The target is a bacterial Nif11 domain-containing protein, possibly just one domain of it, and the binder is a nanobody of 116 residues.

Target sequence: MKSPEDFLERVTDRDSFIAFVEALAAERADAAEIERANPQAYMVDGAHNWKNGEIEGFLWAALRYFEPGPYHRPDSEPGWRMFAEFLWCGKIIE

Starting nanobody: EVQLVESGGGLVQAGGSLRLSCAASGSSSDFSVMGWYRQAPGKQRVVVASIKRRGRAKYSNSVKGRFTISRDNAKNTVYLQMNSLKPEDTAVYYCWLSNRYQPRYWGQGTQVTVSS

Predicted structure:
């Protein structure tokens, strides 16, 4: 199965964006199951390197896409790629 | 450069309480995760509690209901309130902090000794 990062790199339109979000959601679901099976092993980072396992934490992390840093794209037009990178930040930014 | 200063350890009777604190000093102020580990004599260092920037806390099973982690983001300080202490809580307690773009920072450790 391709990783969500592989799908992210291919996002260019609505269909590839949807495929990315589906892959990201599936990985989160699998990570959540792994974490439920052994919560003491995932007290800091989640399975599959998820930095945020709660909705509110994910959303706050996603907003950091718009802050100065390695993911910042200040001149970008809104687009499917930008939306995908925003969601990716929700996973990877603590 | 970030430096961590731990305080609040010491000797306490079983059933007693202690409050640990750990303050970060330096130029960075954006710590997304803070936490405490402990290392009992002859044992591996294990996680005790962690807390995210928005206050979500997690606890090891051995301390749930007795310990409370909290953070003061304005002071870059994490706290561990330890109640109903038991001799098995005797350990060196280490704070750690994480920045979203940098490796985790570790404190030097503070001794907690719980006498029966």
């Amino acid at each position: 199965m391709k990783s969500p990062e592989d799908f992210l790199e291919r996002v260019t339109d609505r269909d590839s964006f949807i495929a990315f979000v589906e892959a990201l959601a599936a990985e989160r679901a699998d990570a959540a199951e792994i974490e439920r099976a052994n919560p003491q092993a995932y007290m800091v980072d989640g399975a599959h390197n998820w930095k945020n396992g709660e909705i509110e934490g994910f959303l706050w992390a996603a907003l950091r896409y718009f802050e100065p840093g390695p993911y910042h794209r200040p001149d970008s037009e809104p687009g499917w790629r930008m939306f995908a990178e925003f969601l990716w930040c929700g996973k990877i930014i603590e | 450069e970030v430096q961590l200063v731990e305080s609040g350890g010491g000797l306490v009777q079983a059933g007693g309480s202690l409050r640990l604190s750990c303050a970060a000093s330096g130029s960075s102020s954006d710590f997304s995760v803070m936490g405490w580990y402990r290392q009992a004599p002859g044992k591996q260092r294990v996680v005790v509690a962690s807390i995210k920037r928005r206050g979500r806390a997690k606890y090891s099973n051995s301390v749930k209901g007795r310990f409370t982690i909290s953070r003061d983001n304005a002071k870059n300080t994490v706290y561990l309130q330890m109640n109903s202490l038991k001799p098995e809580d005797t350990a060196v307690y280490y704070c750690w902090l994480s920045n979203r773009y940098q490796p985790r920072y570790w404190g030097q450790g503070t001794q907690v000794t719980v006498s029966s």

The site on the target combines helical residues (Gln40, Tyr42, Trp60, Arg64) with loop residues (Met43 to Asp45, Lys51 to Glu54, and Glu94). Numbering runs sequentially along each chain, not by an antibody scheme. Every complex here is a computer model, so each outcome is a prediction rather than a measurement. Each variant makes its swaps in the nanobody and is compared with the incumbent, the best design so far.

What happens with tyrosine 59 to aspartate, serine 98 to aspartate and tyrosine 101 to tryptophan? Binder Tyr59 grazes target Gln40 and Met43, Ser98 hydrogen-bonds to target Glu94, and Tyr101 rests on target Pro70 and Tyr71. The variant is predicted to bind more weakly. No reliable complex emerges, though an aspartate beside target Glu94 would plausibly be repelled.

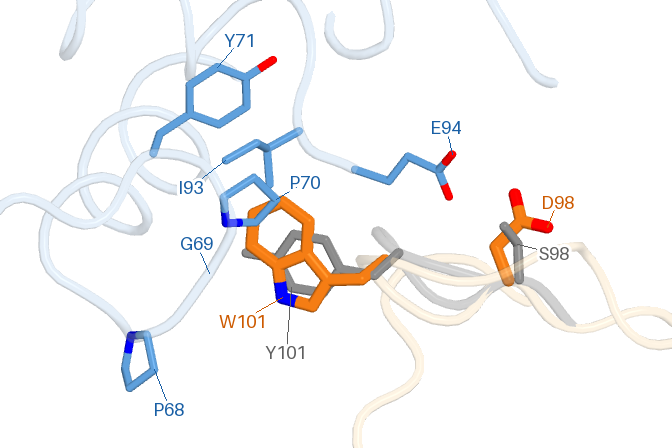
Binder positions 101 (tyrosine to tryptophan) and 98 (serine to aspartate) near target Pro70, Tyr71 and Glu94, with old side chains gray, new ones orange and target residues blue. These views use one predicted model apiece and draw its polar contacts as dashes; the text goes by what most predictions agree on, which may be fewer bonds.

How about valine 33 to isoleucine, arginine 53 to glutamate and serine 98 to arginine? Binder Val33 and Ser98 both meet target Glu94, while Arg53 has no regular partner. Together the swaps are predicted to strengthen binding, and all carry forward. Ile33 lies against target Val44, Glu53 brushes target Arg64, and Arg98 forms salt bridges with target Asp45 and Glu94, close to the like-charged Lys51. Any of the three could be responsible.

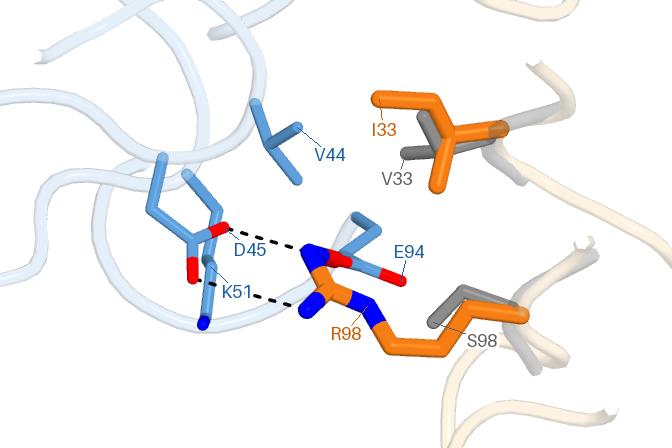
Serine 98 to arginine and valine 33 to isoleucine, with target Val44, Asp45, Lys51 and Glu94.

What of serine 32 to alanine with lysine 58 to tyrosine? In CDR1, Ser32 hydrogen-bonds to target Glu94; in CDR2, Lys58 leans on target Met43. This pair is predicted to weaken binding. Both new residues still touch those partners, but alanine has no hydroxyl, and the missing hydrogen bond may be the cost.

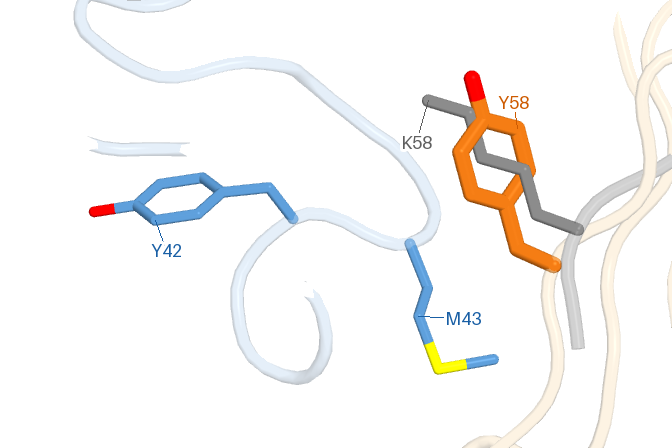
Lysine 58 to tyrosine, beside target Tyr42 and Met43.

What follows from tyrosine 101 to glycine and proline 103 to glutamate, both in CDR3? Tyr101 covers target Pro70, Tyr71 and Ile93, while Pro103 makes no lasting contact. The variant is predicted to bind more tightly and becomes the incumbent. Neither new residue holds the target steadily, so their contacts offer no explanation. A more flexible loop may settle better: elsewhere, binder Arg56 gains target Glu54 and Glu56, and Val47 replaces Asn61 in bonding to target Gln40.

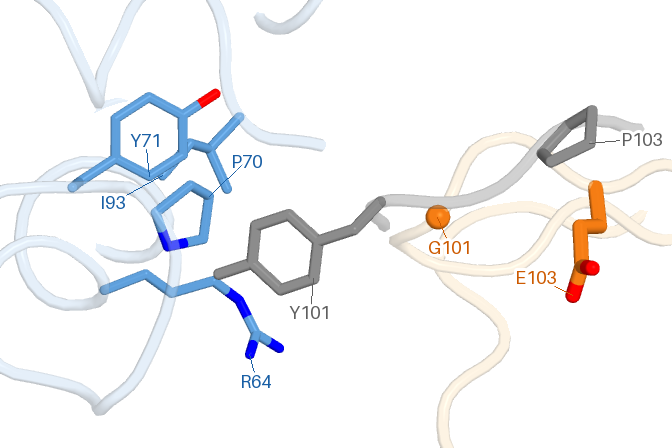
Tyrosine 101 to glycine and proline 103 to glutamate, with target Pro70, Tyr71 and Ile93.

What does arginine 54 to asparagine do alone? This CDR2 arginine lies against target Trp60. The swap is predicted to weaken binding greatly. Asn54 loses the tryptophan and only skims target Glu54, which suggests that reaching the aromatic ring matters.

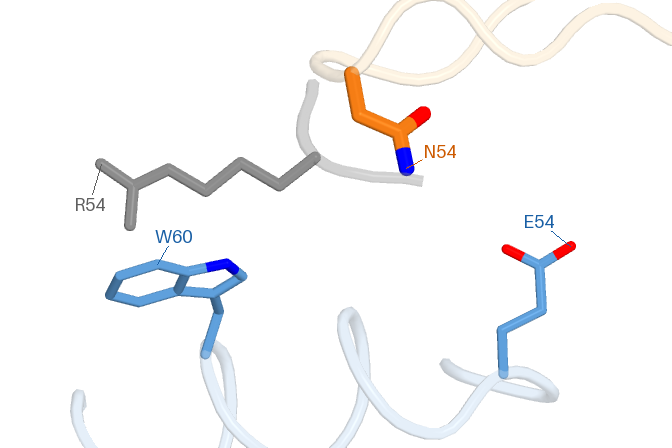
Arginine 54 to asparagine, with target Glu54 and Trp60.

And arginine 54 to tyrosine, with asparagine 99 to leucine and arginine 100 to glutamine? Besides the contact of Arg54 with target Trp60, Asn99 grazes target Glu94, and Arg100 touches target Arg64 while pairing with Glu67. The design is predicted to bind more weakly. Tyr54 keeps the tryptophan, Leu99 has no stable contact, and Gln100 touches target Arg64 and Glu94 without a salt bridge. Losing two positive charges against an acidic protein may hurt.

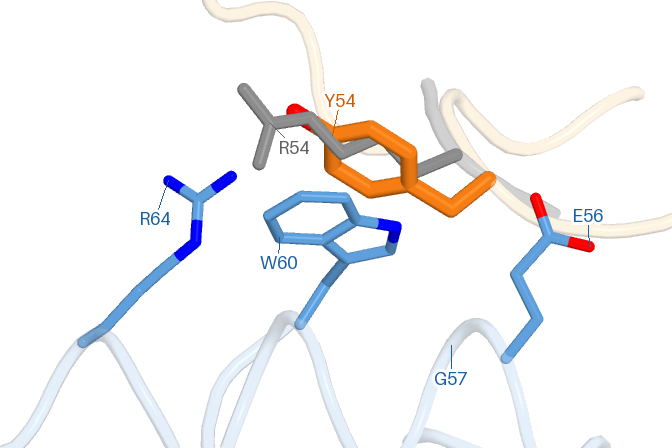
Arginine 54 to tyrosine, near target Trp60 and Arg64.

Where do lysine 52 to arginine and arginine 100 to glycine lead? Binder Lys52 hydrogen-bonds to the backbone of target Lys51, and Arg100 meets target Arg64 and Glu67. The variant is predicted to bind far more weakly. Arg52 keeps that bond, adds one to the backbone of target Val44 and pairs with target Asp45 and Glu94, while Gly100 loses contact. Either the emptied position is costly or the new arginine crowds a patch already served by binder Arg98 and Arg104.

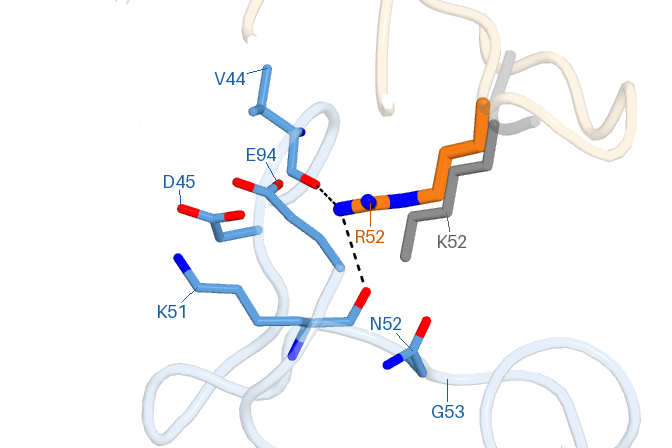
Lysine 52 to arginine, among target Val44, Asp45, Lys51 and Glu94.

What about arginine 56 to histidine with arginine 98 to tyrosine? Binder Arg56 touches target Glu54 and pairs with Glu56; Arg98 pairs with target Asp45 and Glu94. These swaps are predicted to weaken binding severely. The model settles on no trustworthy arrangement, so the cause is uncertain, although a bulky ring at 98 may fit poorly.

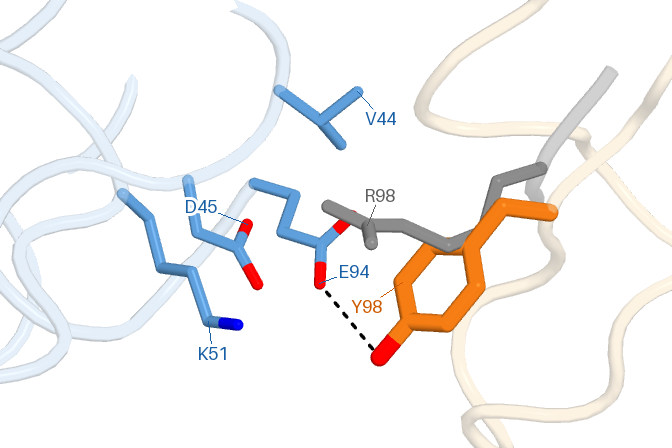
Arginine 98 to tyrosine, with target Val44, Asp45, Lys51 and Glu94.

How do aspartate 30 to proline, arginine 54 to tyrosine and lysine 58 to serine fare? Binder Asp30 currently has no firm partner, Arg54 rests on target Trp60, and Lys58 on target Met43. The trio is predicted to bind more weakly. Pro30 stays free, Ser58 still meets the methionine, and Tyr54 lies on target Gly57 and Trp60 and hydrogen-bonds to target Arg64. These contacts leave the loss unexplained, though again two positive charges go.

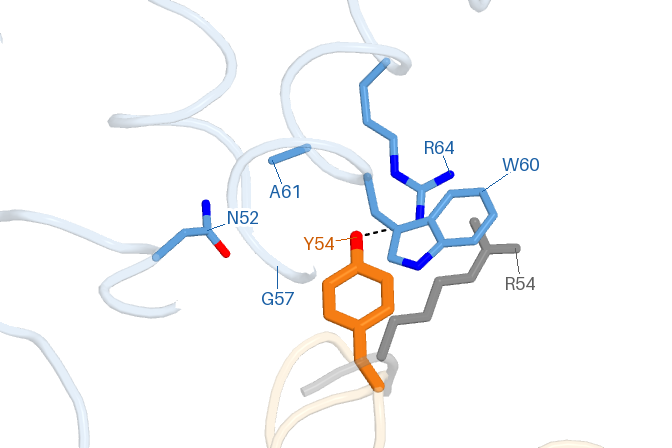
Arginine 54 to tyrosine, with target Gly57, Trp60 and Arg64.

What comes of isoleucine 33 to phenylalanine and arginine 100 to histidine? Ile33 sits on target Val44, and Arg100 meets target Arg64 and Glu67. The combination is predicted to weaken binding. Phe33 stays on the valine, while His100 still touches target Arg64 but trades the salt bridge for a hydrogen bond to the backbone of target Glu94. That trade, or the bulk at 33, could be to blame.

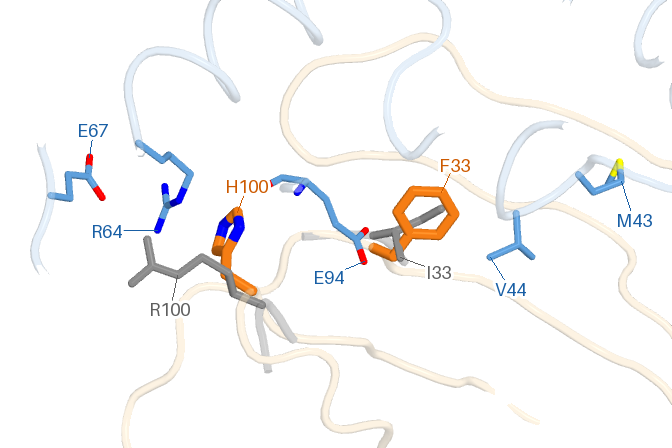
Arginine 100 to histidine and isoleucine 33 to phenylalanine, with target Val44, Arg64, Glu67 and Glu94.

What does arginine 98 to serine do by itself? The arginine pairs with target Asp45 and Glu94, close to target Lys51. This reversion is predicted to bind more tightly, and it is kept. Ser98 hydrogen-bonds to target Glu94, Ile33 and Arg100 engage that residue too, and binder Asp30 regains a salt bridge with target Arg64. A small neutral group probably avoids crowding and repulsion here, so the earlier gain likely came from Ile33 or Glu53.

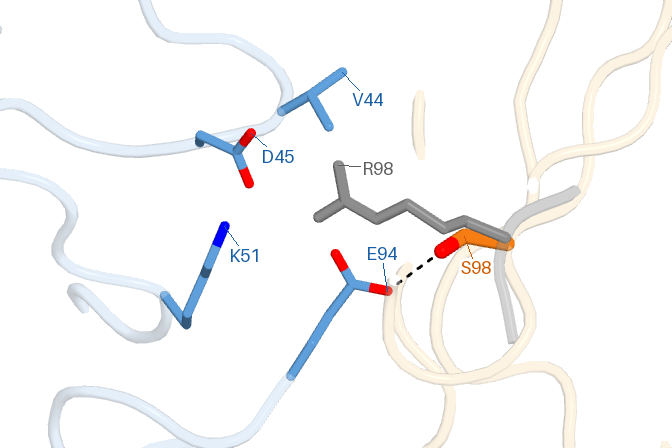
Arginine 98 to serine, with target Asp45, Lys51 and Glu94.

Then what of glutamate 53 to arginine with serine 98 to arginine? Binder Glu53 has no consistent contact, and Ser98 bonds to target Glu94. The variant is predicted to bind more weakly. Arg53 finds no partner, while Arg98 regains its salt bridges and its awkward neighbor, target Lys51. The preceding comparison suggests that position 98 alone could account for this.

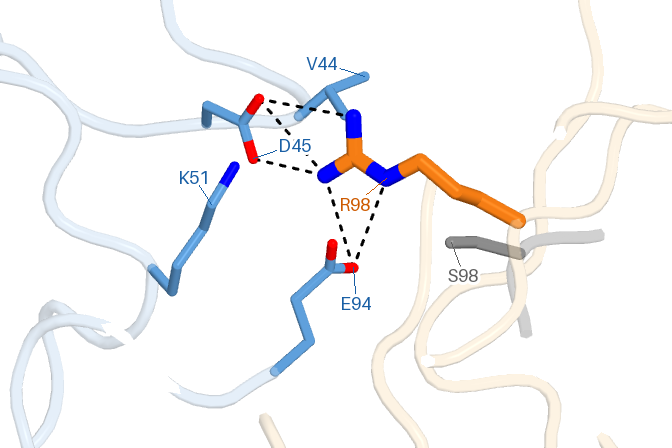
Serine 98 to arginine, near target Asp45, Lys51 and Glu94.

What if arginine 54 to methionine and arginine 56 to histidine accompany serine 98 to arginine? The old residues meet target Trp60, Glu54 and Glu56, and Glu94, respectively. The set is predicted to weaken binding sharply. Met54 lies on target Gly57 and Trp60, His56 touches target Glu54 without a salt bridge, and Arg98 returns to target Asp45 and Glu94. Arg98 probably contributes, and methionine, being uncharged, may be a poor substitute on the tryptophan ring.

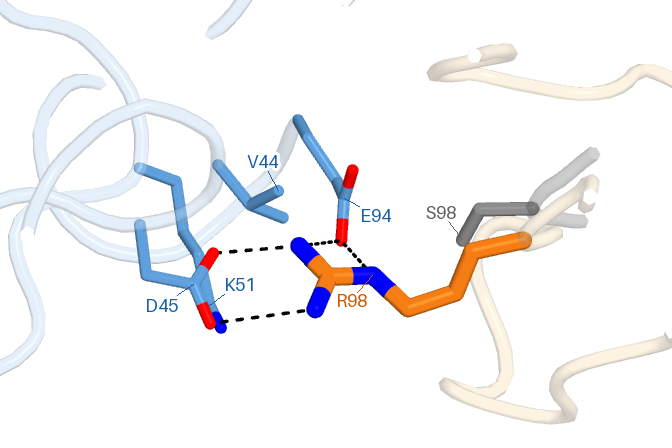
Serine 98 to arginine, with target Val44, Asp45, Lys51 and Glu94.

How do isoleucine 33 to arginine and arginine 100 to tyrosine behave? Both old residues now touch target Glu94, with Arg100 also bonding to its backbone. This variant is predicted to bind more weakly. Arg33 pairs with target Asp45 and bonds to the backbones of target Val44 and Lys51, while Tyr100 touches only target Arg64. Binder Ser50 loses its bond to the backbone of target Met43, so the added bulk may disturb the fit.

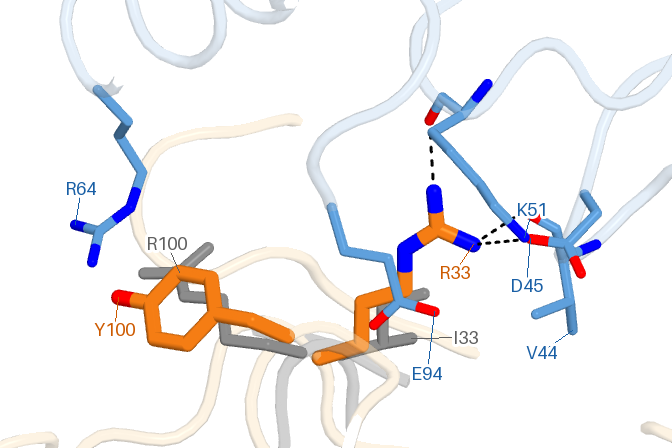
Isoleucine 33 to arginine and arginine 100 to tyrosine, with target Val44, Asp45, Arg64 and Glu94.

And arginine 56 to histidine with tryptophan 96 to methionine? Binder Arg56 meets target Glu54 and Glu56, and Trp96 presses on target Val44. The pair is predicted to strengthen binding and carries forward. His56 hydrogen-bonds to target Glu54, which also gains a salt bridge from binder Lys52. Met96 stays on target Val44, joined by Ile33, perhaps because a slimmer side chain leaves room. The swaps cannot be credited separately, but histidine is evidently compatible with this modelled interface.

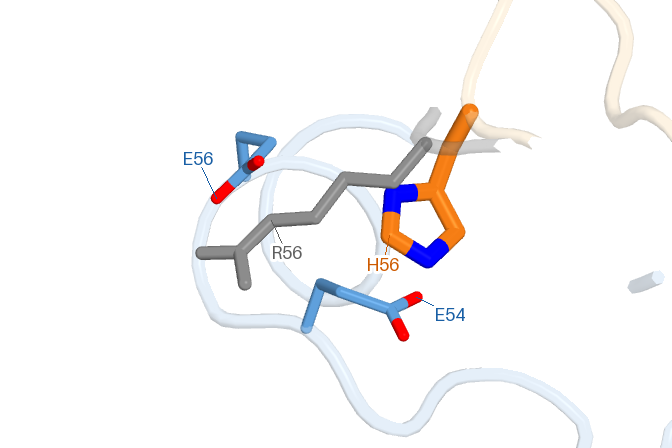
Arginine 56 to histidine, with target Glu54 and Glu56.

What results from serine 50 to asparagine, serine 98 to asparagine and glycine 101 to phenylalanine? Binder Ser50 bonds to the backbone of target Met43, while Ser98 and the Gly101 backbone bond to target Glu94. The design is predicted to bind much more weakly. No dependable complex is available to inspect, but enlarging three small contact residues may leave too little space.

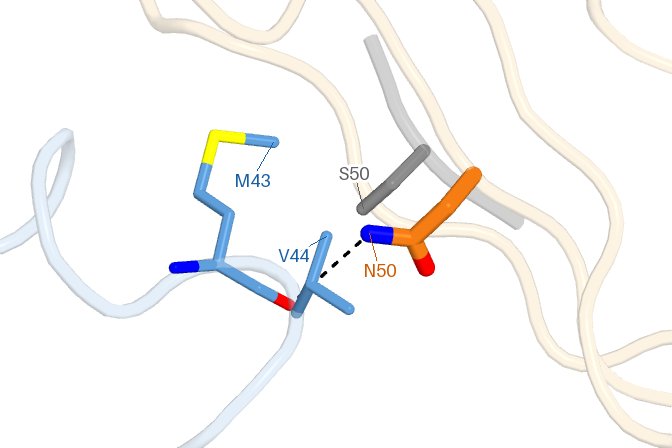
Serine 50 to asparagine, beside target Met43 and Val44.

What does serine 32 to asparagine do alone? The serine touches and hydrogen-bonds to target Glu94. This modest change is predicted to weaken binding greatly. Asn32 keeps both contacts and adds a bond to that residue's backbone, while binder Val47 loses its bond to target Gln40. The contacts hardly explain so large a drop, but with the alanine result they suggest a need for both small size and a hydroxyl.

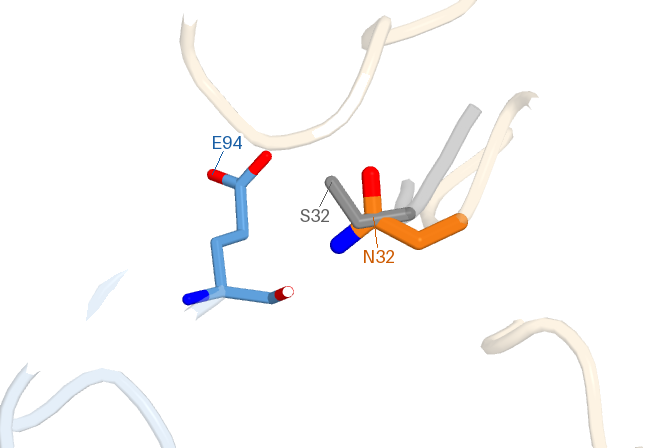
Serine 32 to asparagine, beside target Glu94.

What about arginine 104 to aspartate? This CDR3 arginine pairs with target Asp45 and Glu94, near target Lys51. With the charge reversed, the nanobody is predicted to bind far more weakly. Asp104 makes no sustained contact, probably because it is both too short and repelled by the two acids.

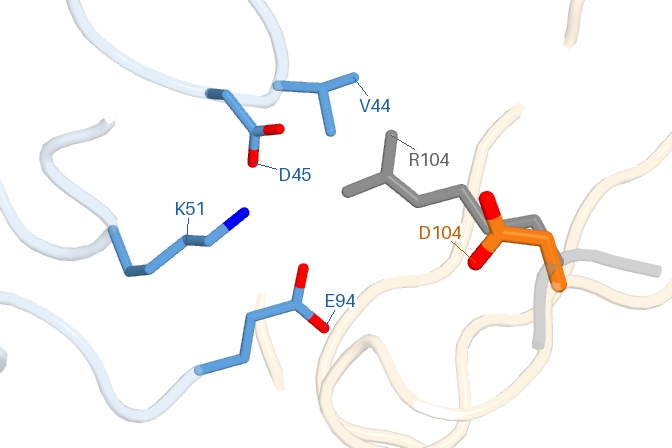
Arginine 104 to aspartate, with target Asp45, Lys51 and Glu94.

How do serine 50 to asparagine, histidine 56 to tyrosine and asparagine 99 to glycine turn out? Binder Ser50 bonds to the backbone of target Met43, His56 bonds to target Glu54, and Asn99 skims target Glu94. The swaps are predicted to weaken binding greatly. Asn50 and Gly99 keep similar contacts, but Tyr56 bonds to target Glu56 instead. Binder Lys52 also loses target Glu54, and Ile33 loses target Val44, suggesting that the larger CDR2 residues unsettle the fit.

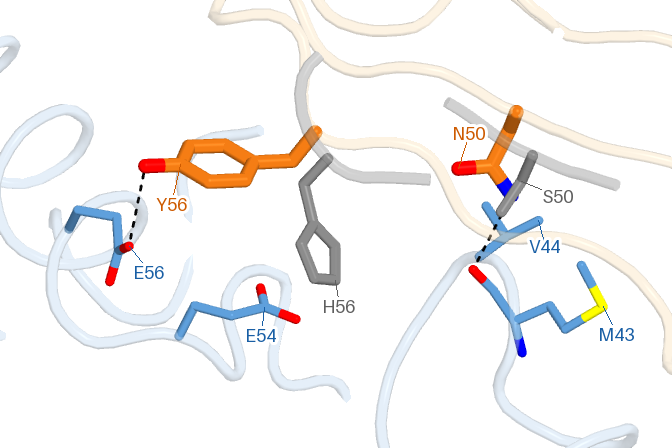
Histidine 56 to tyrosine and serine 50 to asparagine, with target Met43, Glu54 and Glu56.

The best design carries Ile33, Glu53, His56, Met96, Gly101 and Glu103. It is predicted to bind far more tightly than the starting nanobody, through a confidently modelled interface.

Final nanobody: EVQLVESGGGLVQAGGSLRLSCAASGSSSDFSIMGWYRQAPGKQRVVVASIKERGHAKYSNSVKGRFTISRDNAKNTVYLQMNSLKPEDTAVYYCMLSNRGQERYWGQGTQVTVSS

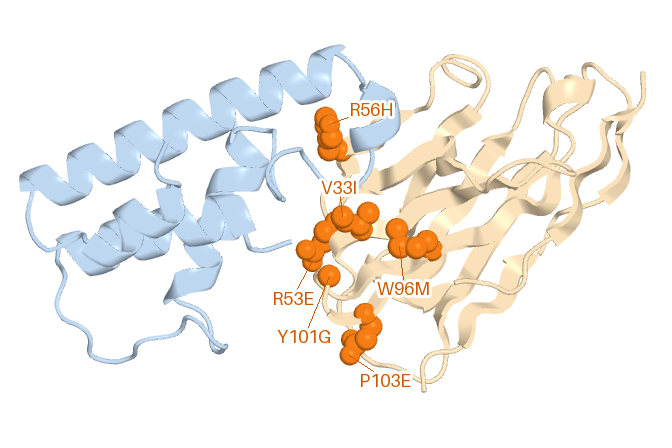
The whole final complex, with the target pale blue, the binder pale orange and side chains that differ from the start as orange spheres.

So what does this target want? The predictions favor surrounding target Glu94 with small hydrogen-bonding groups, binder Ser32, Ser98 and the Gly101 backbone, plus Arg104 to pair with both it and target Asp45. They also favor binder Arg54 against target Trp60. Single swaps support the choices at 32, 54, 98 and 104.

The remaining preferences rest on combined swaps and are less certain. Target Val44 suits moderate, nonaromatic hydrophobic side chains such as binder Ile33 and Met96. Target Met43 is held by binder Val47, Ser50 and Lys58, and target Glu54 by binder Lys52 and His56. Every variant that replaces binder Arg100 is predicted to bind more weakly.

The predictions argue against a negative charge at 104, a short side chain at 54, and larger residues at 32, 50 or 98. They also discourage extra arginines aimed at target Asp45 and Glu94, where more salt bridges do not ensure tighter predicted binding.